Student: The target is an ABM domain-containing protein from Ignavibacteria: MKYFITIWQYKINPERKDEFENLYGQSGEWITLFKKYKGYLKTELLKDLNNENTFLTLDYWDSKESFKYFKKNSVKEYSGIDKKGEDLTLSEKHIGEFTIKK

The starting nanobody, numbered sequentially rather than by an antibody scheme, is: QVQLVESVGGLVQPGDSLRLSCAASGPPRRIRIFAWFRQVPGKEREFVSHIMHHAFDLYADSVEGRFTISRDSAKRTVYLQMNTLAPEDTAAYYCAATEYYTDDFESASSYASWGQGTLVTVSS

A model of the two together, with the target as the first chain:
Amino acid sequence: MKYFITIWQYKINPERKDEFENLYGQSGEWITLFKKYKGYLKTELLKDLNNENTFLTLDYWDSKESFKYFKKNSVKEYSGIDKKGEDLTLSEKHIGEFTIKK
Amino acid sequence: QVQLVESVGGLVQPGDSLRLSCAASGPPRRIRIFAWFRQVPGKEREFVSHIMHHAFDLYADSVEGRFTISRDSAKRTVYLQMNTLAPEDTAAYYCAATEYYTDDFESASSYASWGQGTLVTVSS
């Protein structure tokens, strides 16, 4: 069984760190949205120990098809949350899409 | 005014691949959505693909599985990788951009900035 993982790197606005962690955290609006969709598994928010304002998100889905379905059906809600977070980050980089063996 | 400049298109054979790019220049405005449209002479522009940031990409049914859109936010550039090209893909390709979120992303009227267009010809 293989999971689908998408990974993003964020360099955050240090003055807005708490807001970033709230929005992207386990009780935040991103994870609340993802949980509405079949196939969402979890998100991990990683803090880079050597770069204080750098974070990664690892978003786990049971398949790439589940993630595609989420994208097609969530455009409005996704856009709303993305707008709320746009000033919390200084840069956002898509690291990639991956599979992982169990 | 954000200006968009597409790469040079080309003449290719059926089954070939071609990659288009489109770079934004001008004021440092945040571009929220990049899109590609195409136009066959005598027809209206039709939606091909769009991408928000975070690799949130969607496609017209006619190109899904064959075309891939991507963006590089640091370079303010959007790309369209076109694989398995067929004669029906022959068109002028236009990149488009907007500073605003919309759920009407397939409508040309949702986009404020447009490139000049670049011709892609797939021989028949």

How does it sit on the target?

Tutor: It has no reliably predicted pose. All structures and binding effects here are a model's presumably reasonable guesses, not measurements.

Student: What about swapping R to L at position 30 in the nanobody's CDR1 and Y to Q at position 101 in CDR3?

Tutor: Predicted affinity falls. Neither design docks convincingly, so contacts cannot say why.

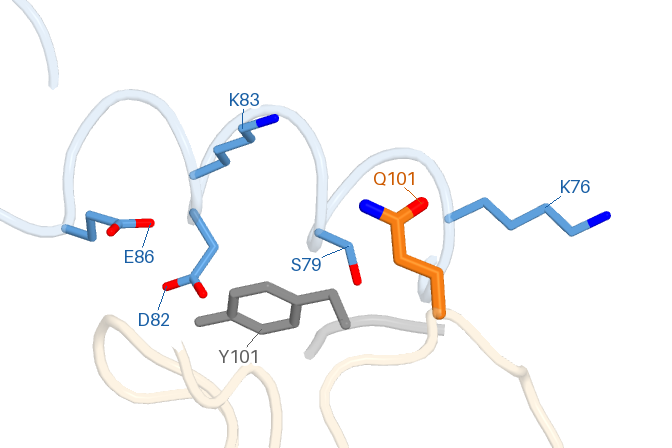
Y to Q at position 101 near target K83 and E86, with the old side chain gray, the new orange and target residues blue. The close-ups each come from a single predicted structure, whose polar contacts are dashed; a bond that most other predictions lack is treated as absent in the text.

Student: And R to K at position 30, with H to T at position 54 in CDR2?

Tutor: Predicted affinity hardly changes, and neither new residue makes a lasting contact. The start remains the running best.

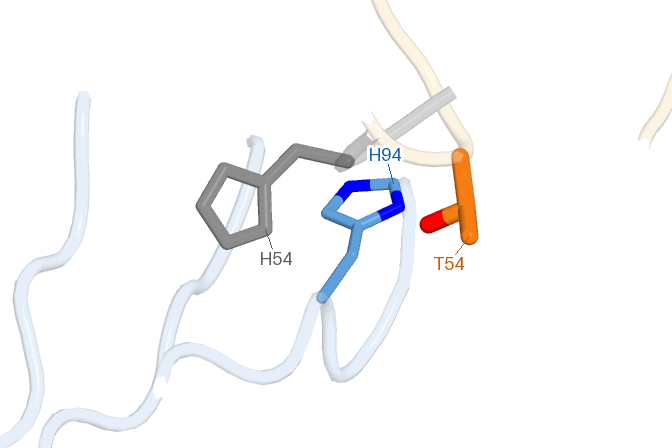
H to T at position 54 near target H94, with the old binder overlaid on the new pose.

Student: R to W at position 30, F to P at 56 and T to M at 102?

Tutor: This variant is predicted to bind more weakly, with no dependable pose to explain it.

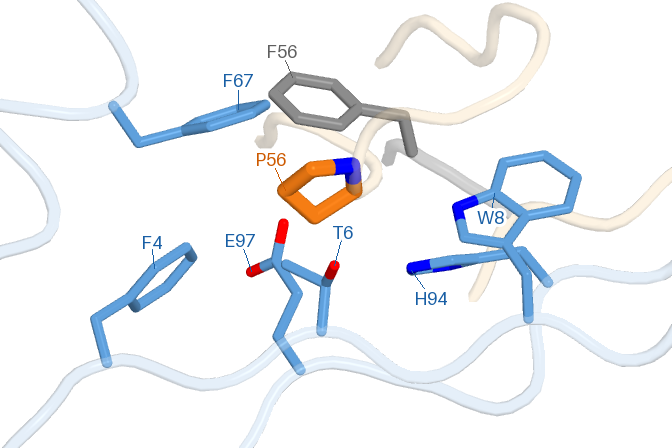
F to P at position 56 near target W8, F67 and H94, with the old binder overlaid on the new pose.

Student: F to Q at position 56 and L to D at 58, both in CDR2?

Tutor: These are expected to reduce affinity. Placement stays uncertain, though losing two hydrophobic side chains may matter.

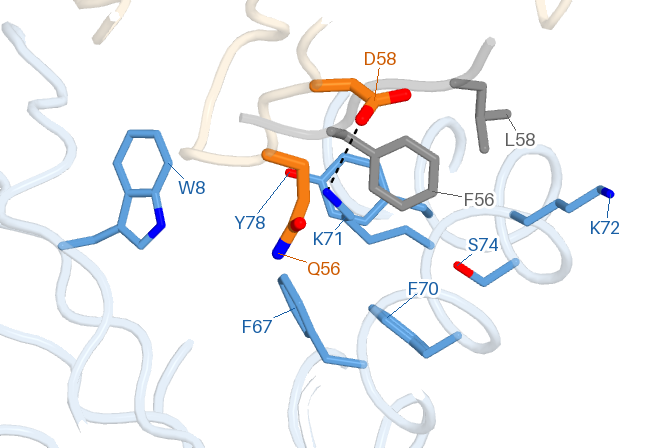
F to Q at position 56 and L to D at 58, near target K71, K72 and Y78.

Student: H to N at position 54, with D to G at 103 in CDR3?

Tutor: Predicted affinity rises, giving a new running best with a defined pose. Neither new residue touches the target steadily. Shedding bulk or charge might let the loops settle, but the credit cannot be divided.

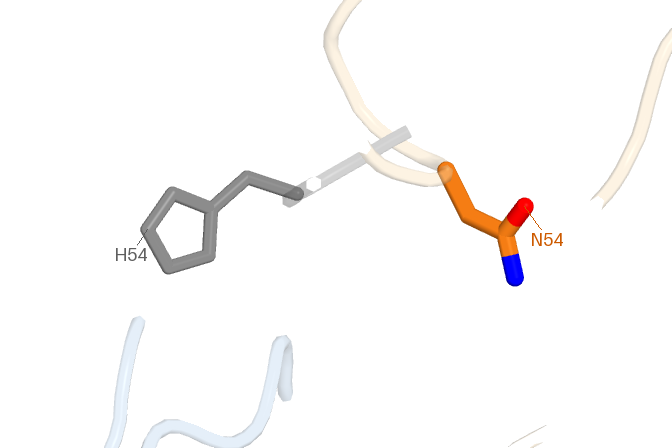
H to N at position 54, with the old binder overlaid on the new pose and no target residue close enough to draw.

Student: Now F56 rests against target K71, V75 and Y78, and L58 against target K71 and K72. What about F to Y at position 56 and L to V at 58?

Tutor: Predicted affinity is about level, so the running best stands. Y56 meets target F70, K71 and Y78 and hydrogen-bonds to S74. V58 keeps both target lysines, and framework D61 gains a salt bridge to target K72. Similar side chains seem tolerated here.

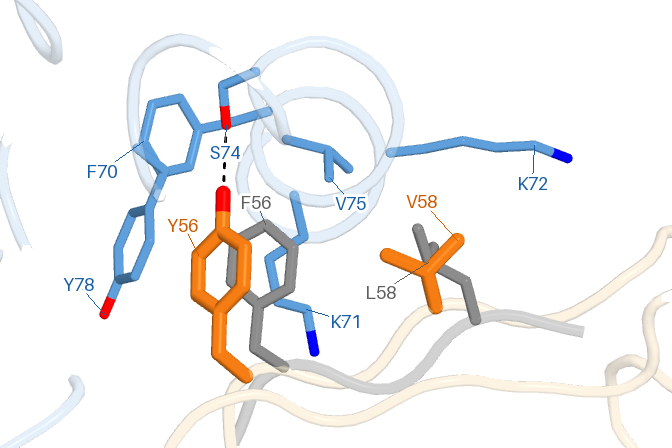
F to Y at position 56 and L to V at 58, near target K71, K72, S74 and Y78.

Student: D57 forms a salt bridge with target K71. What about D to Q at position 57, with L to D at its neighbor 58?

Tutor: Predicted affinity falls sharply, and the pose becomes unreliable. Moving the charge one place along apparently cannot replace that bridge and leucine's contact with the lysines' hydrocarbon stems.

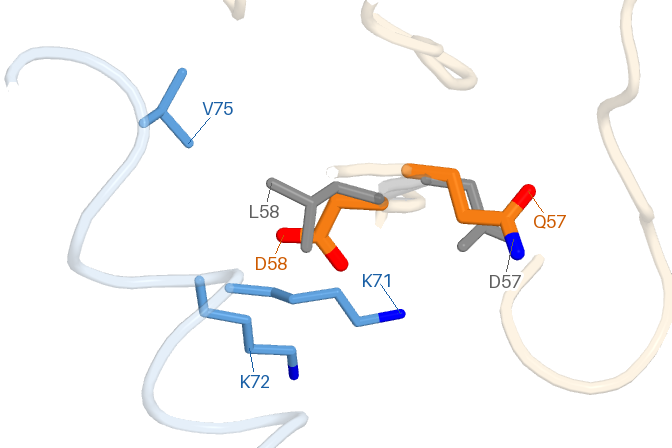
D to Q at position 57 and L to D at 58, overlaid on the earlier pose near target K71, K72 and V75.

Student: L to F at position 58, by those same lysines, and Y to I at 101, which lies against target S79 and K83?

Tutor: Predicted affinity is lower, with no clear docking. Both replacements are hydrophobic, so shape or tyrosine's hydroxyl may matter.

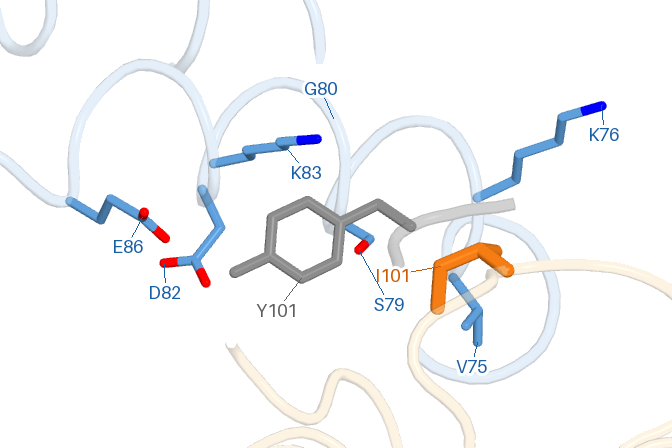
Y to I at position 101, near target S79, D82 and K83.

Student: R30 grazes target E86, H53 touches target W8 and Y78, and A55 meets target H94. What about R to K at position 30, H to R at 53 and A to G at 55?

Tutor: The trio is predicted to bind more tightly and becomes the running best. R53 forms salt bridges with target D82 and E92, hydrogen-bonds to D82's backbone and touches E86. K30 pairs with target D87, G55 only brushes target W8, and N54 gains a hydrogen bond to target Y78. A long, positive side chain plausibly suits this acidic patch, though no swap is isolated.

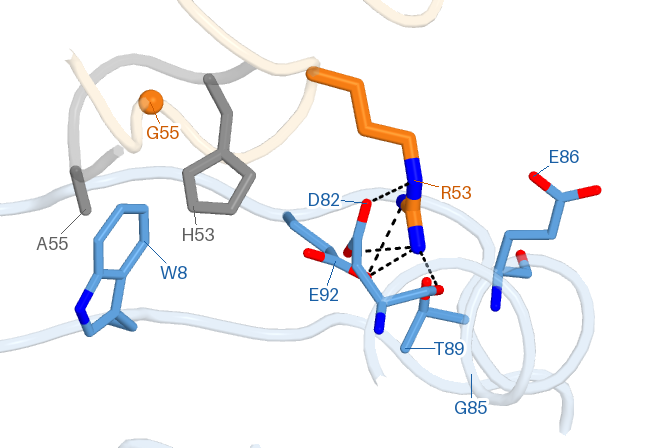
H to R at position 53 and A to G at 55, near target W8, D82 and E92, with the old binder overlaid on the new pose.

Student: Besides that bond, N54 contacts target W8 and E92. Y101 lies along target S79, D82 and K83, hydrogen-bonding to D82. What about N to T at position 54 and Y to R at 101?

Tutor: Predicted affinity drops steeply, and the pose is lost. Threonine may not reproduce asparagine's bond, and arginine could be repelled by target K83.

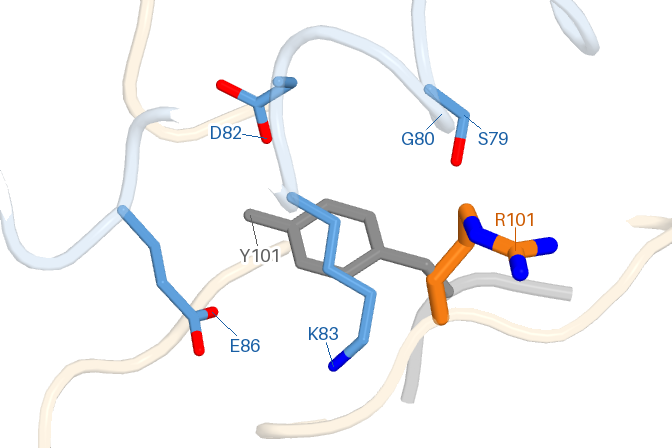
Y to R at position 101, near target S79, D82 and K83.

Student: D57 holds target K71 by a salt bridge and a backbone hydrogen bond. Y59 skims target K72, and G103 skims target V75, K76 and S79. What about D to N at position 57, Y to L at 59 and G to R at 103?

Tutor: This variant is predicted to bind far more weakly, with no settled placement. Losing the charge at 57 or crowding the target helix at 103 could be responsible.

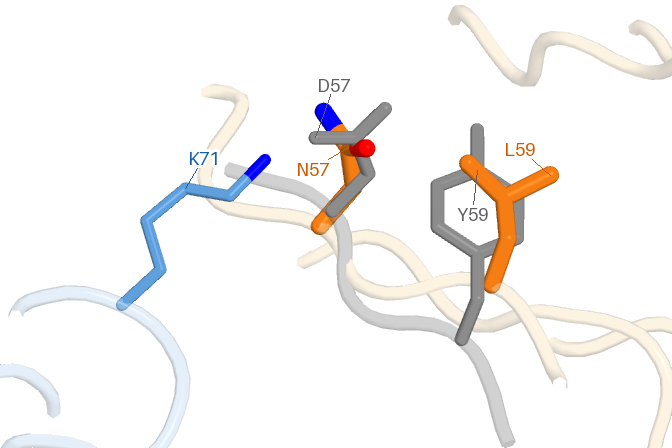
D to N at position 57 and Y to L at 59, near target K71.

Student: R to K at position 32, which pairs with target E86, and Y to P at 101, against target S79, D82 and K83?

Tutor: Predicted affinity is much lower, and docking is uncertain. Lysine keeps the charge, so suspicion leans toward proline, which removes the aromatic ring and constrains the loop.

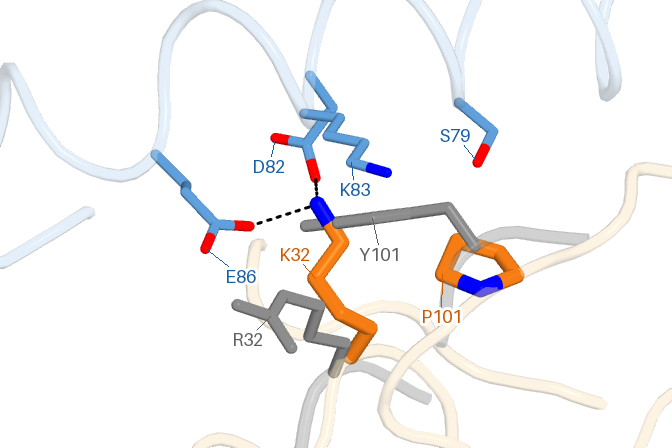
Y to P at position 101 and R to K at 32, near target D82, K83 and E86.

Student: L58 now touches target K71, K72 and V75, while F105 and, lightly, G103 meet target V75 and S79. What about L to R at position 58, G to E at 103 and F to Y at 105?

Tutor: Together they are expected to reduce affinity greatly, leaving no trustworthy pose. Arginine beside two lysines may be repelled, and glutamate may lack room.

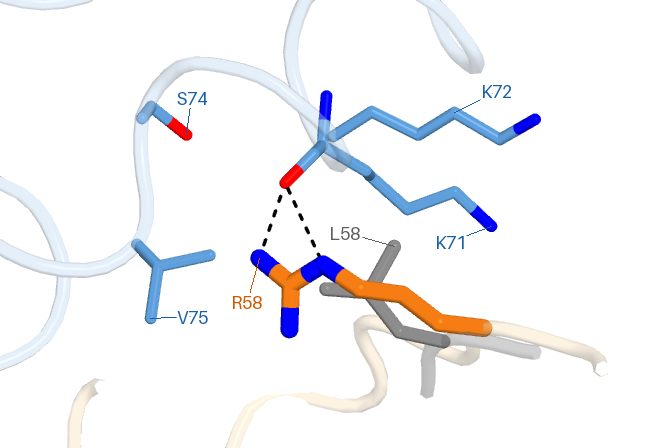
L to R at position 58, near target K71, K72 and V75.

Student: R to Y at position 32 and D to T at 57, which bridge to target E86 and K71 respectively?

Tutor: Predicted affinity falls. Y32 finds no steady partner, and T57 keeps only the backbone bond. N54 gains a hydrogen bond to target D82, but K30's bridge and some M52 and L58 contacts vanish. The lost charge pairs probably matter.

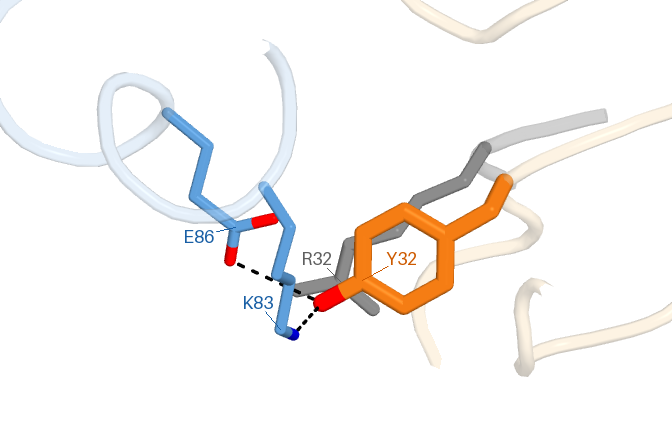
R to Y at position 32, near target K83 and E86.

Student: T to S at position 98, which has no stable contact, and F to Y at 105, against target V75 and S79?

Tutor: Predicted affinity is higher, making this the running best. Y105 keeps both contacts and adds a hydrogen bond to target S79, a plausible gain, although the noncontacting S98 could contribute. K30 shifts from target D87 to E86, and Y101 also moves toward E86. The earlier loss with Y105 thus probably came from its companion swaps.

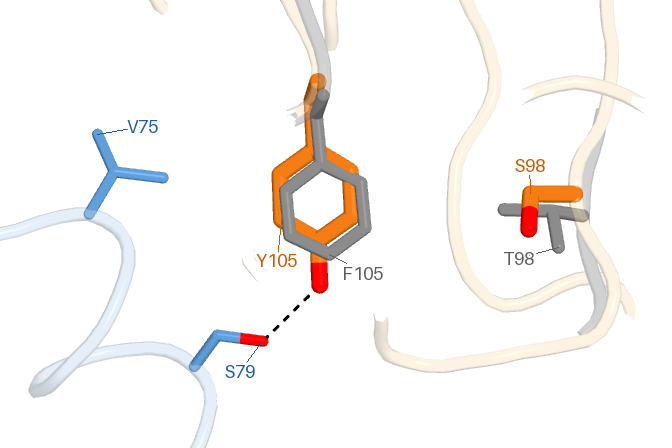
F to Y at position 105 and T to S at 98, with target V75 and S79.

Student: A to E at position 108 and A to D at 112, two CDR3 residues without steady contacts?

Tutor: The pair is predicted to bind more weakly. Neither acid engages the target, yet Y101 loses target E86 and framework E64 loses its bridge to target K72, suggesting an indirect effect.

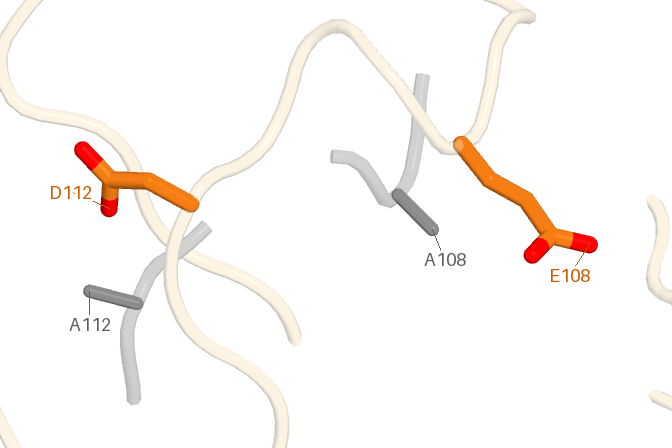
A to E at position 108 and A to D at 112, with no target residue close enough to draw.

Student: I to V at position 33, which has no lasting contact, and Y to E at 101, which touches target K83 and hydrogen-bonds to E86?

Tutor: Predicted affinity plunges. V33 stays off the interface, E101 touches only target S79, and Y105 loses that residue, despite a few new contacts elsewhere. Glutamate lacks the ring and may be repelled by target D82 and E86.

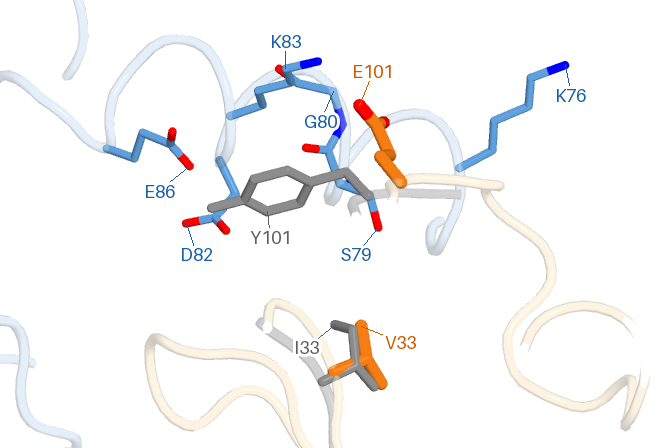
Y to E at position 101 and I to V at 33, with target S79, D82 and E86.

Student: I to V at position 33 again, with Y to R at 100, also without a steady partner?

Tutor: This is expected to enhance affinity and becomes the running best. Neither new residue holds the target, so contacts leave the gain unexplained. It does point to E101 as the previous variant's problem.

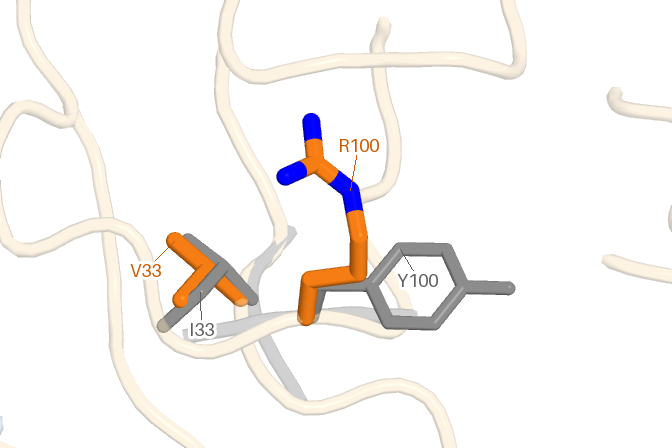
I to V at position 33 and Y to R at 100, with no target residue close enough to draw.

Student: Y101 lies against target D82, K83 and E86, and G103 still skims target V75, K76 and S79. What about Y to E at position 101 and G to T at 103?

Tutor: Predicted affinity falls a long way, and no clear pose remains. Glutamate again seems a poor substitute, and threonine may crowd the helix.

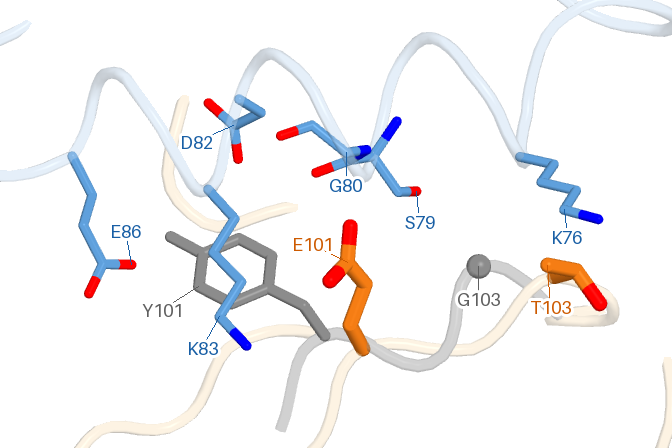
Y to E at position 101 and G to T at 103, near target K76, S79, D82 and E86.

Student: Which design is best overall?

Tutor: The one that added V33 and R100, with a confident pose and far higher predicted affinity than the start: QVQLVESVGGLVQPGDSLRLSCAASGPPRKIRVFAWFRQVPGKEREFVSHIMRNGFDLYADSVEGRFTISRDSAKRTVYLQMNTLAPEDTAAYYCAASERYTGDYESASSYASWGQGTLVTVSS

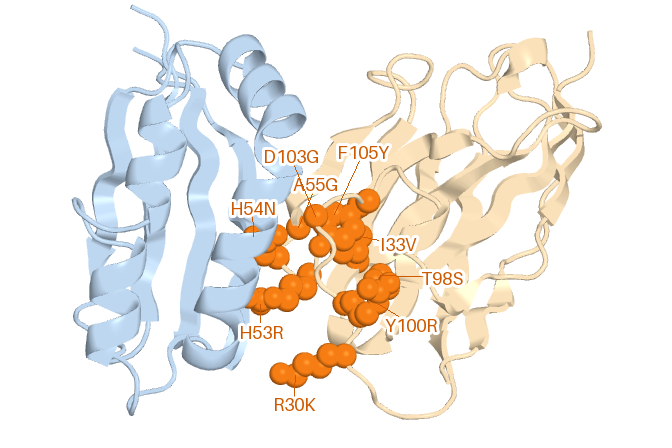
The final complex, with the target pale blue, the binder pale orange and side chains differing from the start as orange spheres.

Student: What does this target want from a binder?

Tutor: The predictions favor matched charges around an aromatic core. Binder K30, R32 and R53 supply positive charge to the target's E86, D82 and E92, while binder D57, D61 and E64 supply negative charge to its K71, K72 and K68.

Between them, binder M52, an aromatic at 56 and a modest aliphatic at 58 cover the target's stretch from K71 to Y78. Binder N54 hydrogen-bonds to target Y78, and tyrosines at 101 and 105 combine ring contact with hydrogen bonds to target E86 and S79.

The predictions argue against replacing Y101, neutralizing 57, putting charge or a large ring at 58, enlarging G103 or adding acids at 108 and 112. Because the swaps came in groups, each of those warnings is an inference.